Biochemist: Which surface of the toxin YafO, from Pseudomonadota, does this nanobody cover?

The target sequence is MALIVEINPDTRAAFLDPTFKKFPGLEQQLIEEFIYCKEHNATTDTFGSDAVFTFPPYAVDAQLARIHIKLPDEQPWPPRTPDRQKKSNTYLVYAQHLWNPDRYSILAVVTPAHDLMSAANTQLISHFSACAEDFHNR

The starting nanobody is QVKLEESGGGLVQAGGSLRLSCAASGSILWYFDVGWFRQAPGKEREFVADINPSDGATYYADSVKGRFTIYRDNYKNTVYLQMNSLKPEDTAVYYCNADNGPVDLEYWGQGTQVTVSS

Backbone model:
């Protein structure tokens, strides 16, 4: 079954395009790498640990998740790095569709992710959760 | 609802020692890999050490092998990082991390600052 991955139309301009302009060709590379990792249940040297958000409850309900990634100006993880050690301070934020598990929406690249998306700083999490809900409804 | 709280950071002279603690709410140490990552200003986050919940196996970054020891106390629901022979390059914020392997749950503490003066 082929995966359907979009760049979220509501978050693209503010949360993705700045990164895509900085690194030409990255949009296609991210989509291809995302599909590869999901199809194979795998990590790469630039796509690391993948986890759902566990807070706040609305992020859980929205199926909000993130992958730890390395951008082109960051050093890839060494060969044979175990999956659980592939953690960074750069998140690729996405949502899986509630009713079609083959559909995904890429919402953002966030760095420094710990500071911007913490229990003490939930404004981005709230915003991305709302955009994920819009995705679920189409 | 899992919460992780780091403690034990501070200022220490090169060659000194510190012990970091990561206290967890609930029974997280029973099911989760628990480990330490660190990040210095202007540098990328890096793996330091972790401990496997089932067999107690430990893993260390090459930069800390032989100097740092990770261990757990299931009675206190706490993971410790003993840091010996500290160097200025060990200066960073240290973060406790827990995840349940290839499954999709992950938790982070707020971090504790370690500063090693030369």
């Amino acid at each position: 079954m082929a995966l359907i991955v979009e760049i979220n139309p509501d978050t693209r301009a503010a949360f993705l395009d700045p990164t895509f302009k900085k690194f030409p060709g990255l949009e296609q590379q991210l989509i291809e790498e995302f599909i590869y990792c999901k199809e194979h249940n795998a990590t790469t040297d630039t796509f690391g640990s993948d986890a759902v958000f566990t807070f706040p409850p609305y992020a859980v309900d929205a199926q909000l998740a993130r992958i730890h990634i390395k951008l082109p100006d960051e050093q890839p993880w060494p060969p044979r790095t175990p999956d659980r050690q592939k953690k960074s301070n750069t998140y690729l934020v996405y949502a899986q569709h509630l009713w079609n598990p083959d559909r995904y929406s890429i919402l953002a690249v966030v760095t420094p992710a710990h500071d911007l998306m913490s229990a003490a700083n939930t404004q981005l999490i709230s915003h991305f959760s709302a955009c994920a809900e819009d995705f679920h409804n189409r | 609802q899992v919460k992780l709280e780091e403690s034990g950071g501070g200022l220490v002279q090169a060659g000194g020692s510190l012990r970091l603690s990561c206290a967890a709410s609930g029974s997280i140490l029973w099911y989760f890999d628990v480990g330490w990552f660190r990040q210095a200003p202007g540098k990328e986050r890096e793996f330091v050490a972790d401990i496997n919940p089932s067999d107690g196996a430990t893993y260390y970054a090459d930069s800390v092998k032989g100097r740092f020891t990770i261990y757990r106390d299931n009675y206190k629901n706490t993971v410790y990082l003993q840091m010996n022979s500290l160097k200025p390059e060990d200066t960073a914020v240290y973060y406790c991390n827990a995840d349940n392997g290839p499954v999709d749950l992950e938790y982070w503490g707020q971090g504790t600052q370690v500063t090693v003066s030369s």

Structural biologist: It covers a patch of strands, loops and short helical stretches. The target offers basic side chains at R66, K70, R84 and K87, histidines at H68 and H114, and a stretch running from D50 through V52 to T54. Both CDR and framework residues meet this surface. Numbering is sequential along each chain, with no antibody scheme. All structures and binding effects here are computational predictions, not experimental measurements.

Biochemist: Take D104N, in CDR3. The aspartate makes a backbone-to-backbone hydrogen bond with target V52. What happens?

Structural biologist: The mutation is predicted to be helpful, and it is kept. The backbone bond remains, and binder D99 now also packs against target K87. Position 104 lies near the target's D50, so removing a negative charge may relieve repulsion.

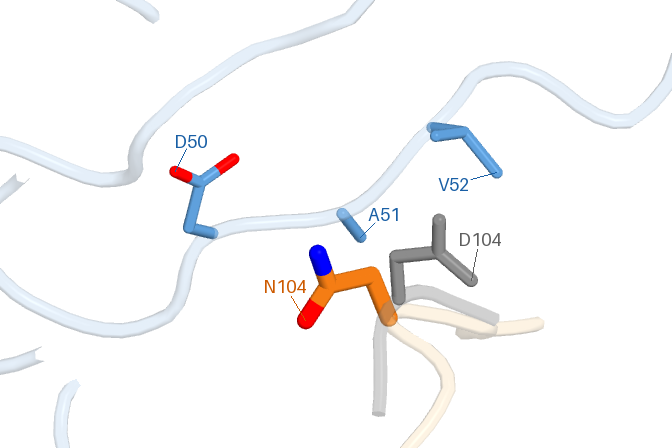
D104N beside target D50, A51 and V52, with the old side chain gray, the new one orange and target residues blue. Throughout, dashed lines are the polar contacts of just the one model drawn; the text goes by what most predictions agree on, which may be fewer bonds.

Biochemist: On that design, what about N52L? This CDR2 asparagine has no steady contact with the target.

Structural biologist: The calculation favors it, so it joins D104N. Leucine and binder D50 both now pack against target R84, although binder D33 loses its salt bridge to that residue. Arginine has a long hydrocarbon stem, and covering it with a nonpolar side chain probably pays.

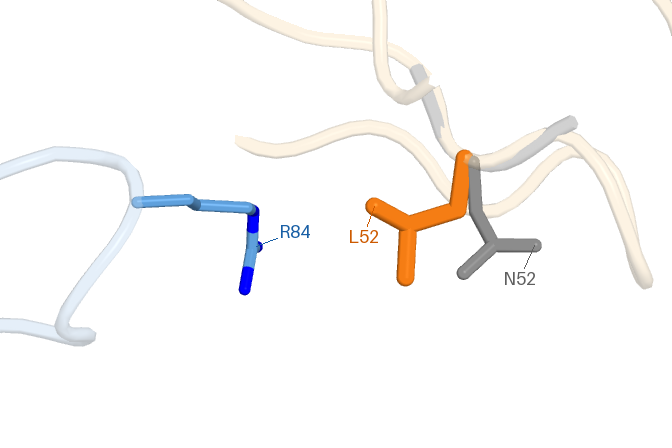
N52L with target R84.

Biochemist: And P102R, at a CDR3 proline that makes no lasting target contact?

Structural biologist: It is predicted to be harmless but no improvement, so proline stays. Arginine finds no steady partner either, which presumably explains why the swap matters so little.

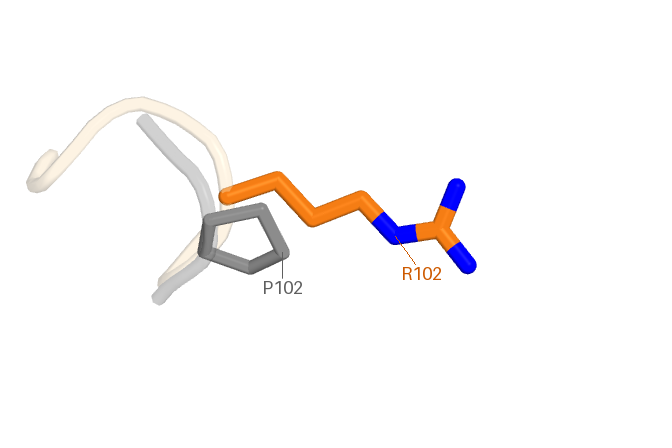
P102R, with no target residue near enough to draw.

Biochemist: What about D99W/L105N in CDR3? D99 packs against target K87 and forms a salt bridge with it, while L105 only grazes target A51, V52 and T54.

Structural biologist: This mutant is predicted to weaken binding and is set aside. Tryptophan lies against target D83, R84 and K87, but the salt bridge is gone. N105 meets T54 as binder Y107 loses it, and N104 touches target D50. Losing the charge pair is a plausible cost, though the two mutations cannot be separated.

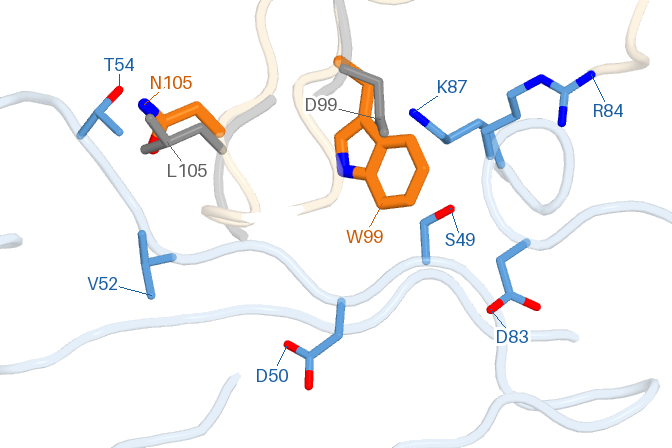
D99W/L105N amid target S49, D50, V52, T54, D83, R84 and K87.

Biochemist: Suppose that lightly touching leucine changes alone, as L105Y?

Structural biologist: That is predicted to be very damaging, and leucine stays. Tyrosine packs against target V52 and T54, while binder D99 stops packing against K87. The larger ring may shift CDR3, but the contacts hardly explain so large a penalty.

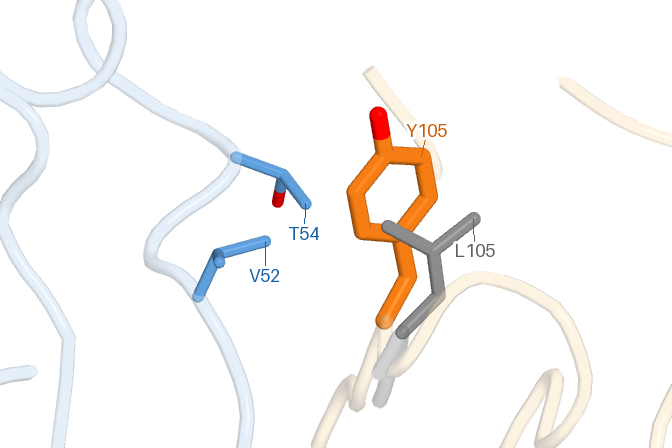
L105Y next to target V52 and T54.

Biochemist: How does L52E/N104G fare? Binder L52 rests on target R84, and N104 has the backbone bond to target V52.

Structural biologist: It is strongly disfavored by the calculation and is dropped. E52 and binder D33 both form salt bridges with R84, G104 retains the backbone bond, and L105 meets T54, while D99 loses its packing against K87. Extra charge pairs evidently do not guarantee a gain. Losing leucine's nonpolar cover or loosening the loop with glycine could each be responsible.

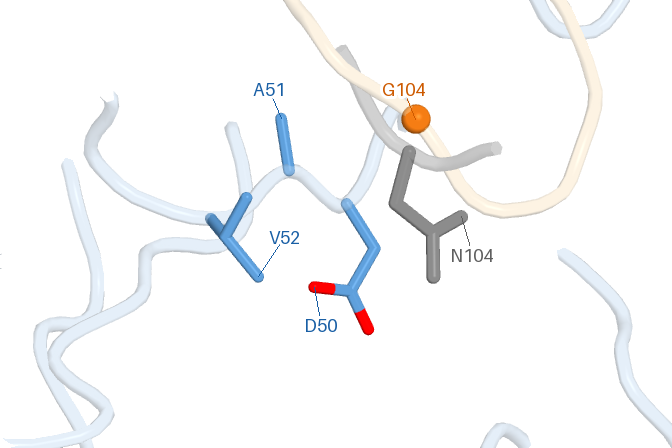
The N104G mutation of this pair, with target D50, A51 and V52.

Biochemist: What if the same asparagine, with its backbone bond to V52, is replaced through N104M?

Structural biologist: Methionine is predicted to strengthen binding, making N52L with M104 the best design so far. The backbone bond persists, and the side chain now packs against target D50, A51 and V52. A flexible, uncharged chain seems able to settle along this strand and add contact that asparagine lacked.

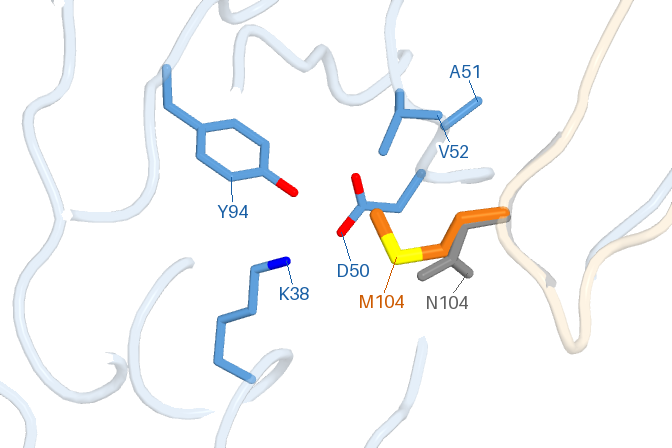
N104M among target K38, D50, A51, V52 and Y94.

Biochemist: Then D99W/M104F? That replaces the aspartate paired with target K87 and the methionine lying along the strand.

Structural biologist: The pair is predicted to be severely harmful and is not kept. No reliable bound arrangement emerges, so new contacts cannot be described. The lost salt bridge and the bulk of rigid rings are both suspects. Both mutants containing D99W fare poorly, but neither tests it alone.

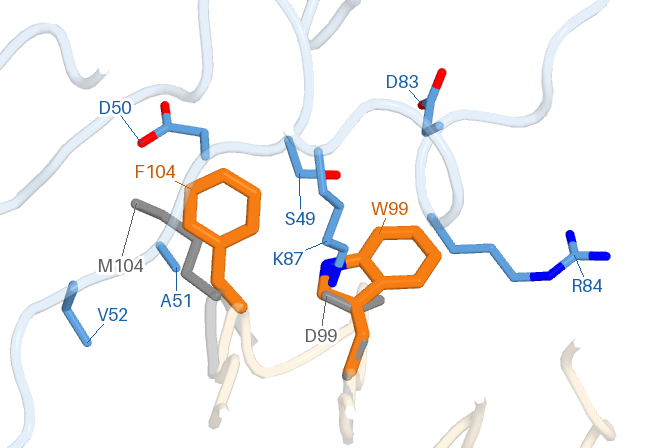
D99W/M104F laid onto the earlier design's pose, with target S49, D50, A51, V52, D83, R84 and K87.

Biochemist: What does G101Q do? This CDR3 glycine has no consistent contact with the target.

Structural biologist: It is predicted to be tolerated, with essentially no change, and is not adopted here. Glutamine hydrogen-bonds to target S49 and packs against R84. Those gains may be offset by the cost of fixing a flexible polar side chain in place.

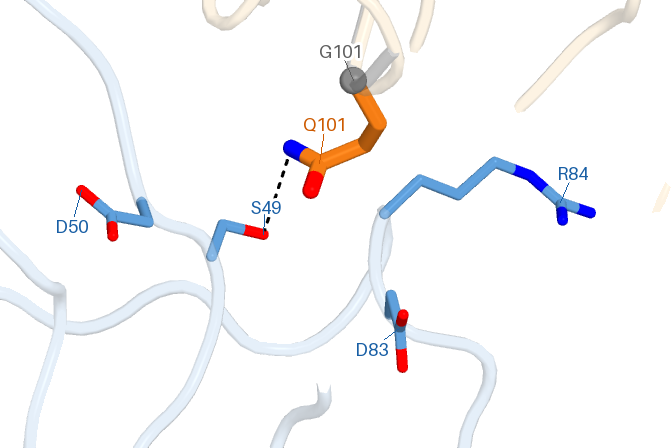
G101Q near target S49, D50, D83 and R84.

Biochemist: And W30S/G101Q? Neither the CDR1 tryptophan nor that glycine touches the target steadily.

Structural biologist: Together they are predicted to be advantageous, and both enter the best design so far. Q101 bonds to target S49 and packs against D83 and R84, while S30 makes no steady contact. Since G101Q alone was neutral, W30S seems to contribute, by itself or in combination. Any such effect is probably indirect, and the contacts do not reveal it.

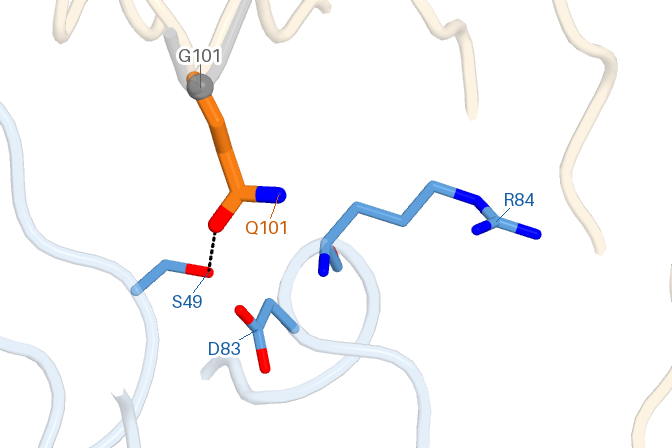
The G101Q mutation of this pair, with target S49, D83 and R84.

Biochemist: Consider D33I/E106F. D33 in CDR1 packs against target R84. E106 in CDR3 forms salt bridges with target R66 and K87, hydrogen-bonds to H68, and packs against H68 and K87.

Structural biologist: The calculation heavily disfavors this mutant, so both acids stay. It yields no trustworthy model of the complex. Phenylalanine cannot replace a carboxylate among basic and polar groups, which is a likely cause, although D33I may share the blame.

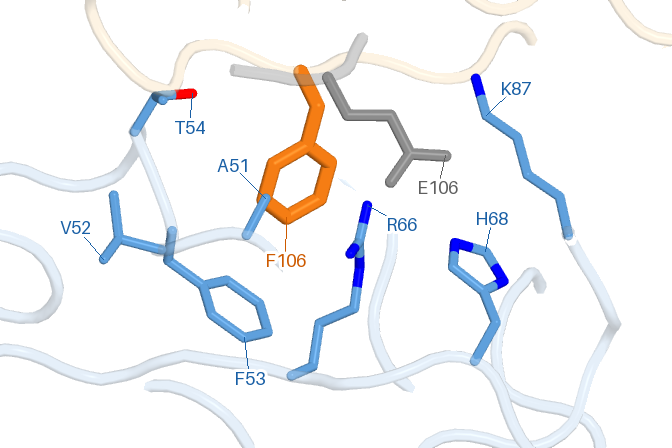
The E106F mutation of this pair, with target A51, V52, F53, T54, R66, H68 and K87.

Biochemist: What about Y107R, where the CDR3 tyrosine leans on target T54?

Structural biologist: Arginine is predicted to be harmful and is not taken forward. It still packs against T54 and adds a hydrogen bond to it. Binder L105 also reaches T54, and binder E44 no longer sits close to the like charge of target E74. Those changes do not explain the loss; perhaps an aromatic ring suits this spot better than a flexible, charged chain.

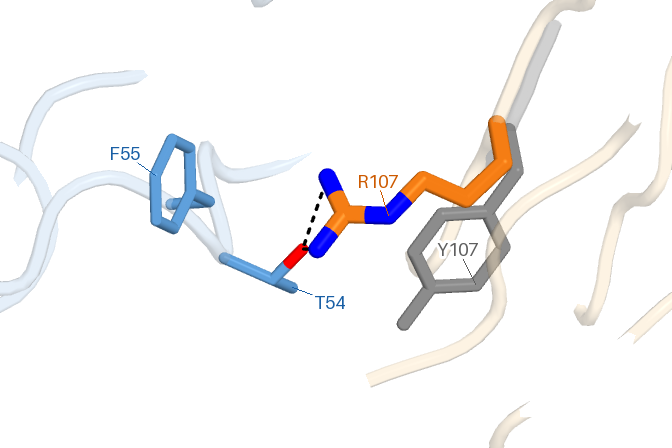
Y107R beside target T54 and F55.

Biochemist: Now the binder's own D50, in CDR2. It packs against target R84, forms a salt bridge with it and hydrogen-bonds to Q85. How does D50N do?

Structural biologist: It is predicted to weaken binding sharply, so aspartate remains. Asparagine only brushes R84. Binder D33 and N97 pick up polar contacts with that arginine, and E44 is no longer close to target E74, but L52 loses its packing and Q39 its hydrogen bond to target N89. Because the two side chains are nearly the same size, the charge probably holds R84 where the surrounding contacts need it.

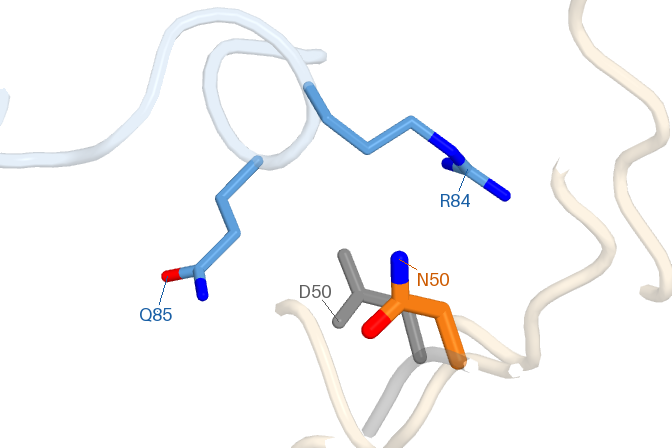
Binder D50N with target R84 and Q85.

Biochemist: Returning to the tyrosine against target T54, what about Y107F?

Structural biologist: The calculation neither favors nor disfavors it, and tyrosine is retained. Phenylalanine packs against T54 too. Taken with the arginine result, this suggests that the ring is useful and the hydroxyl dispensable.

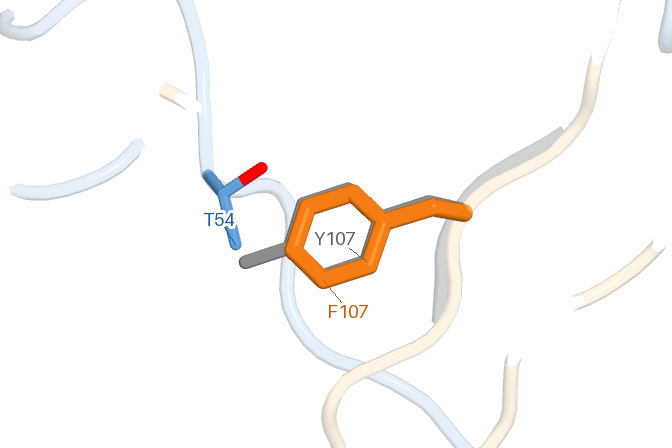
Y107F against target T54.

Biochemist: And E106I alone, at the glutamate that engages target R66, H68 and K87?

Structural biologist: That is predicted to be highly damaging and is discarded. No dependable binding pose is found. With D33 unchanged this time, replacing E106 is enough to cause the loss, most likely because a nonpolar side chain leaves those basic and polar groups without their partner.

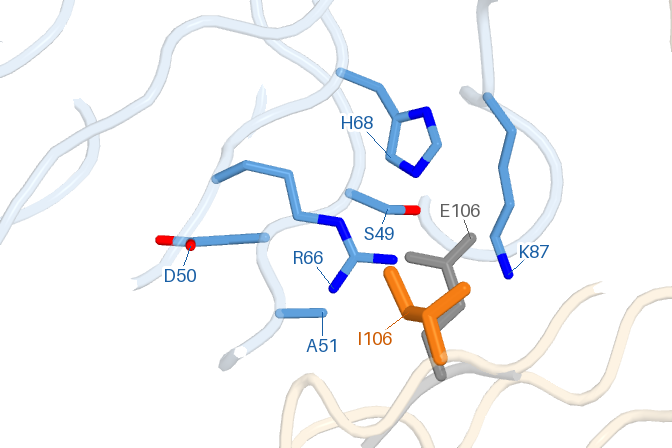
E106I laid onto the earlier design's pose, with target S49, D50, A51, R66, H68 and K87.

Biochemist: What of I28S, at a CDR1 isoleucine with no steady hold on the target?

Structural biologist: It is predicted to be tolerated without benefit, so isoleucine stays. Serine makes no lasting contact either, as expected for a position away from the interface.

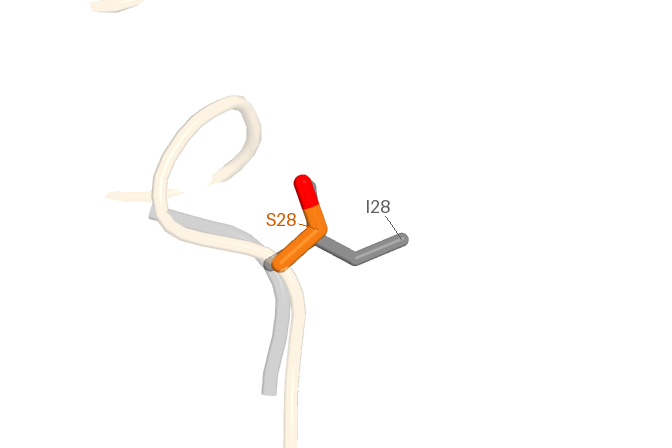
I28S, with no target residue close enough to show.

Biochemist: Which design comes out best overall?

Structural biologist: The one carrying W30S/N52L/G101Q/D104M relative to the start. It is strongly favored over the starting nanobody by the calculation, and its interface is predicted with confidence.

Its sequence is QVKLEESGGGLVQAGGSLRLSCAASGSILSYFDVGWFRQAPGKEREFVADILPSDGATYYADSVKGRFTIYRDNYKNTVYLQMNSLKPEDTAVYYCNADNQPVMLEYWGQGTQVTVSS

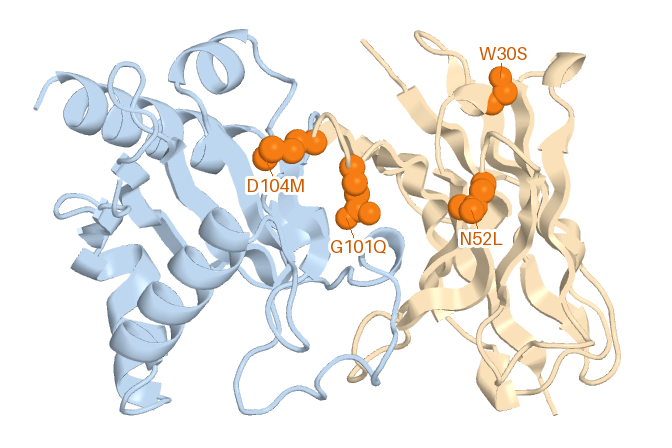
The whole final complex, with the target pale blue, the binder pale orange and side chains that differ from the start as orange spheres.

Biochemist: So what does this target want from a binder?

Structural biologist: The predictions favor well-placed acids facing its basic residues: binder E106 against target R66, H68 and K87, and binder D50 against R84. Binder D99 also pairs with K87, though the evidence for needing it is less direct.

Around those charges, they favor uncharged packing: leucine at binder position 52 against R84, methionine at 104 along target D50 to V52 with the backbone bond intact, and an aromatic ring at 107 against T54. Glutamine at 101 is favored only in company with serine at 30.

The framework completes the modelled interface, with F37 and F47 on target Q85, E44 paired with K70, and R45, Y95 and W108 around H114, although none of these was varied.

The predictions argue against neutralizing binder D50 or E106, enlarging L105 to tyrosine, or putting arginine at 107. An added hydrogen bond or salt bridge is not enough by itself to make a design better.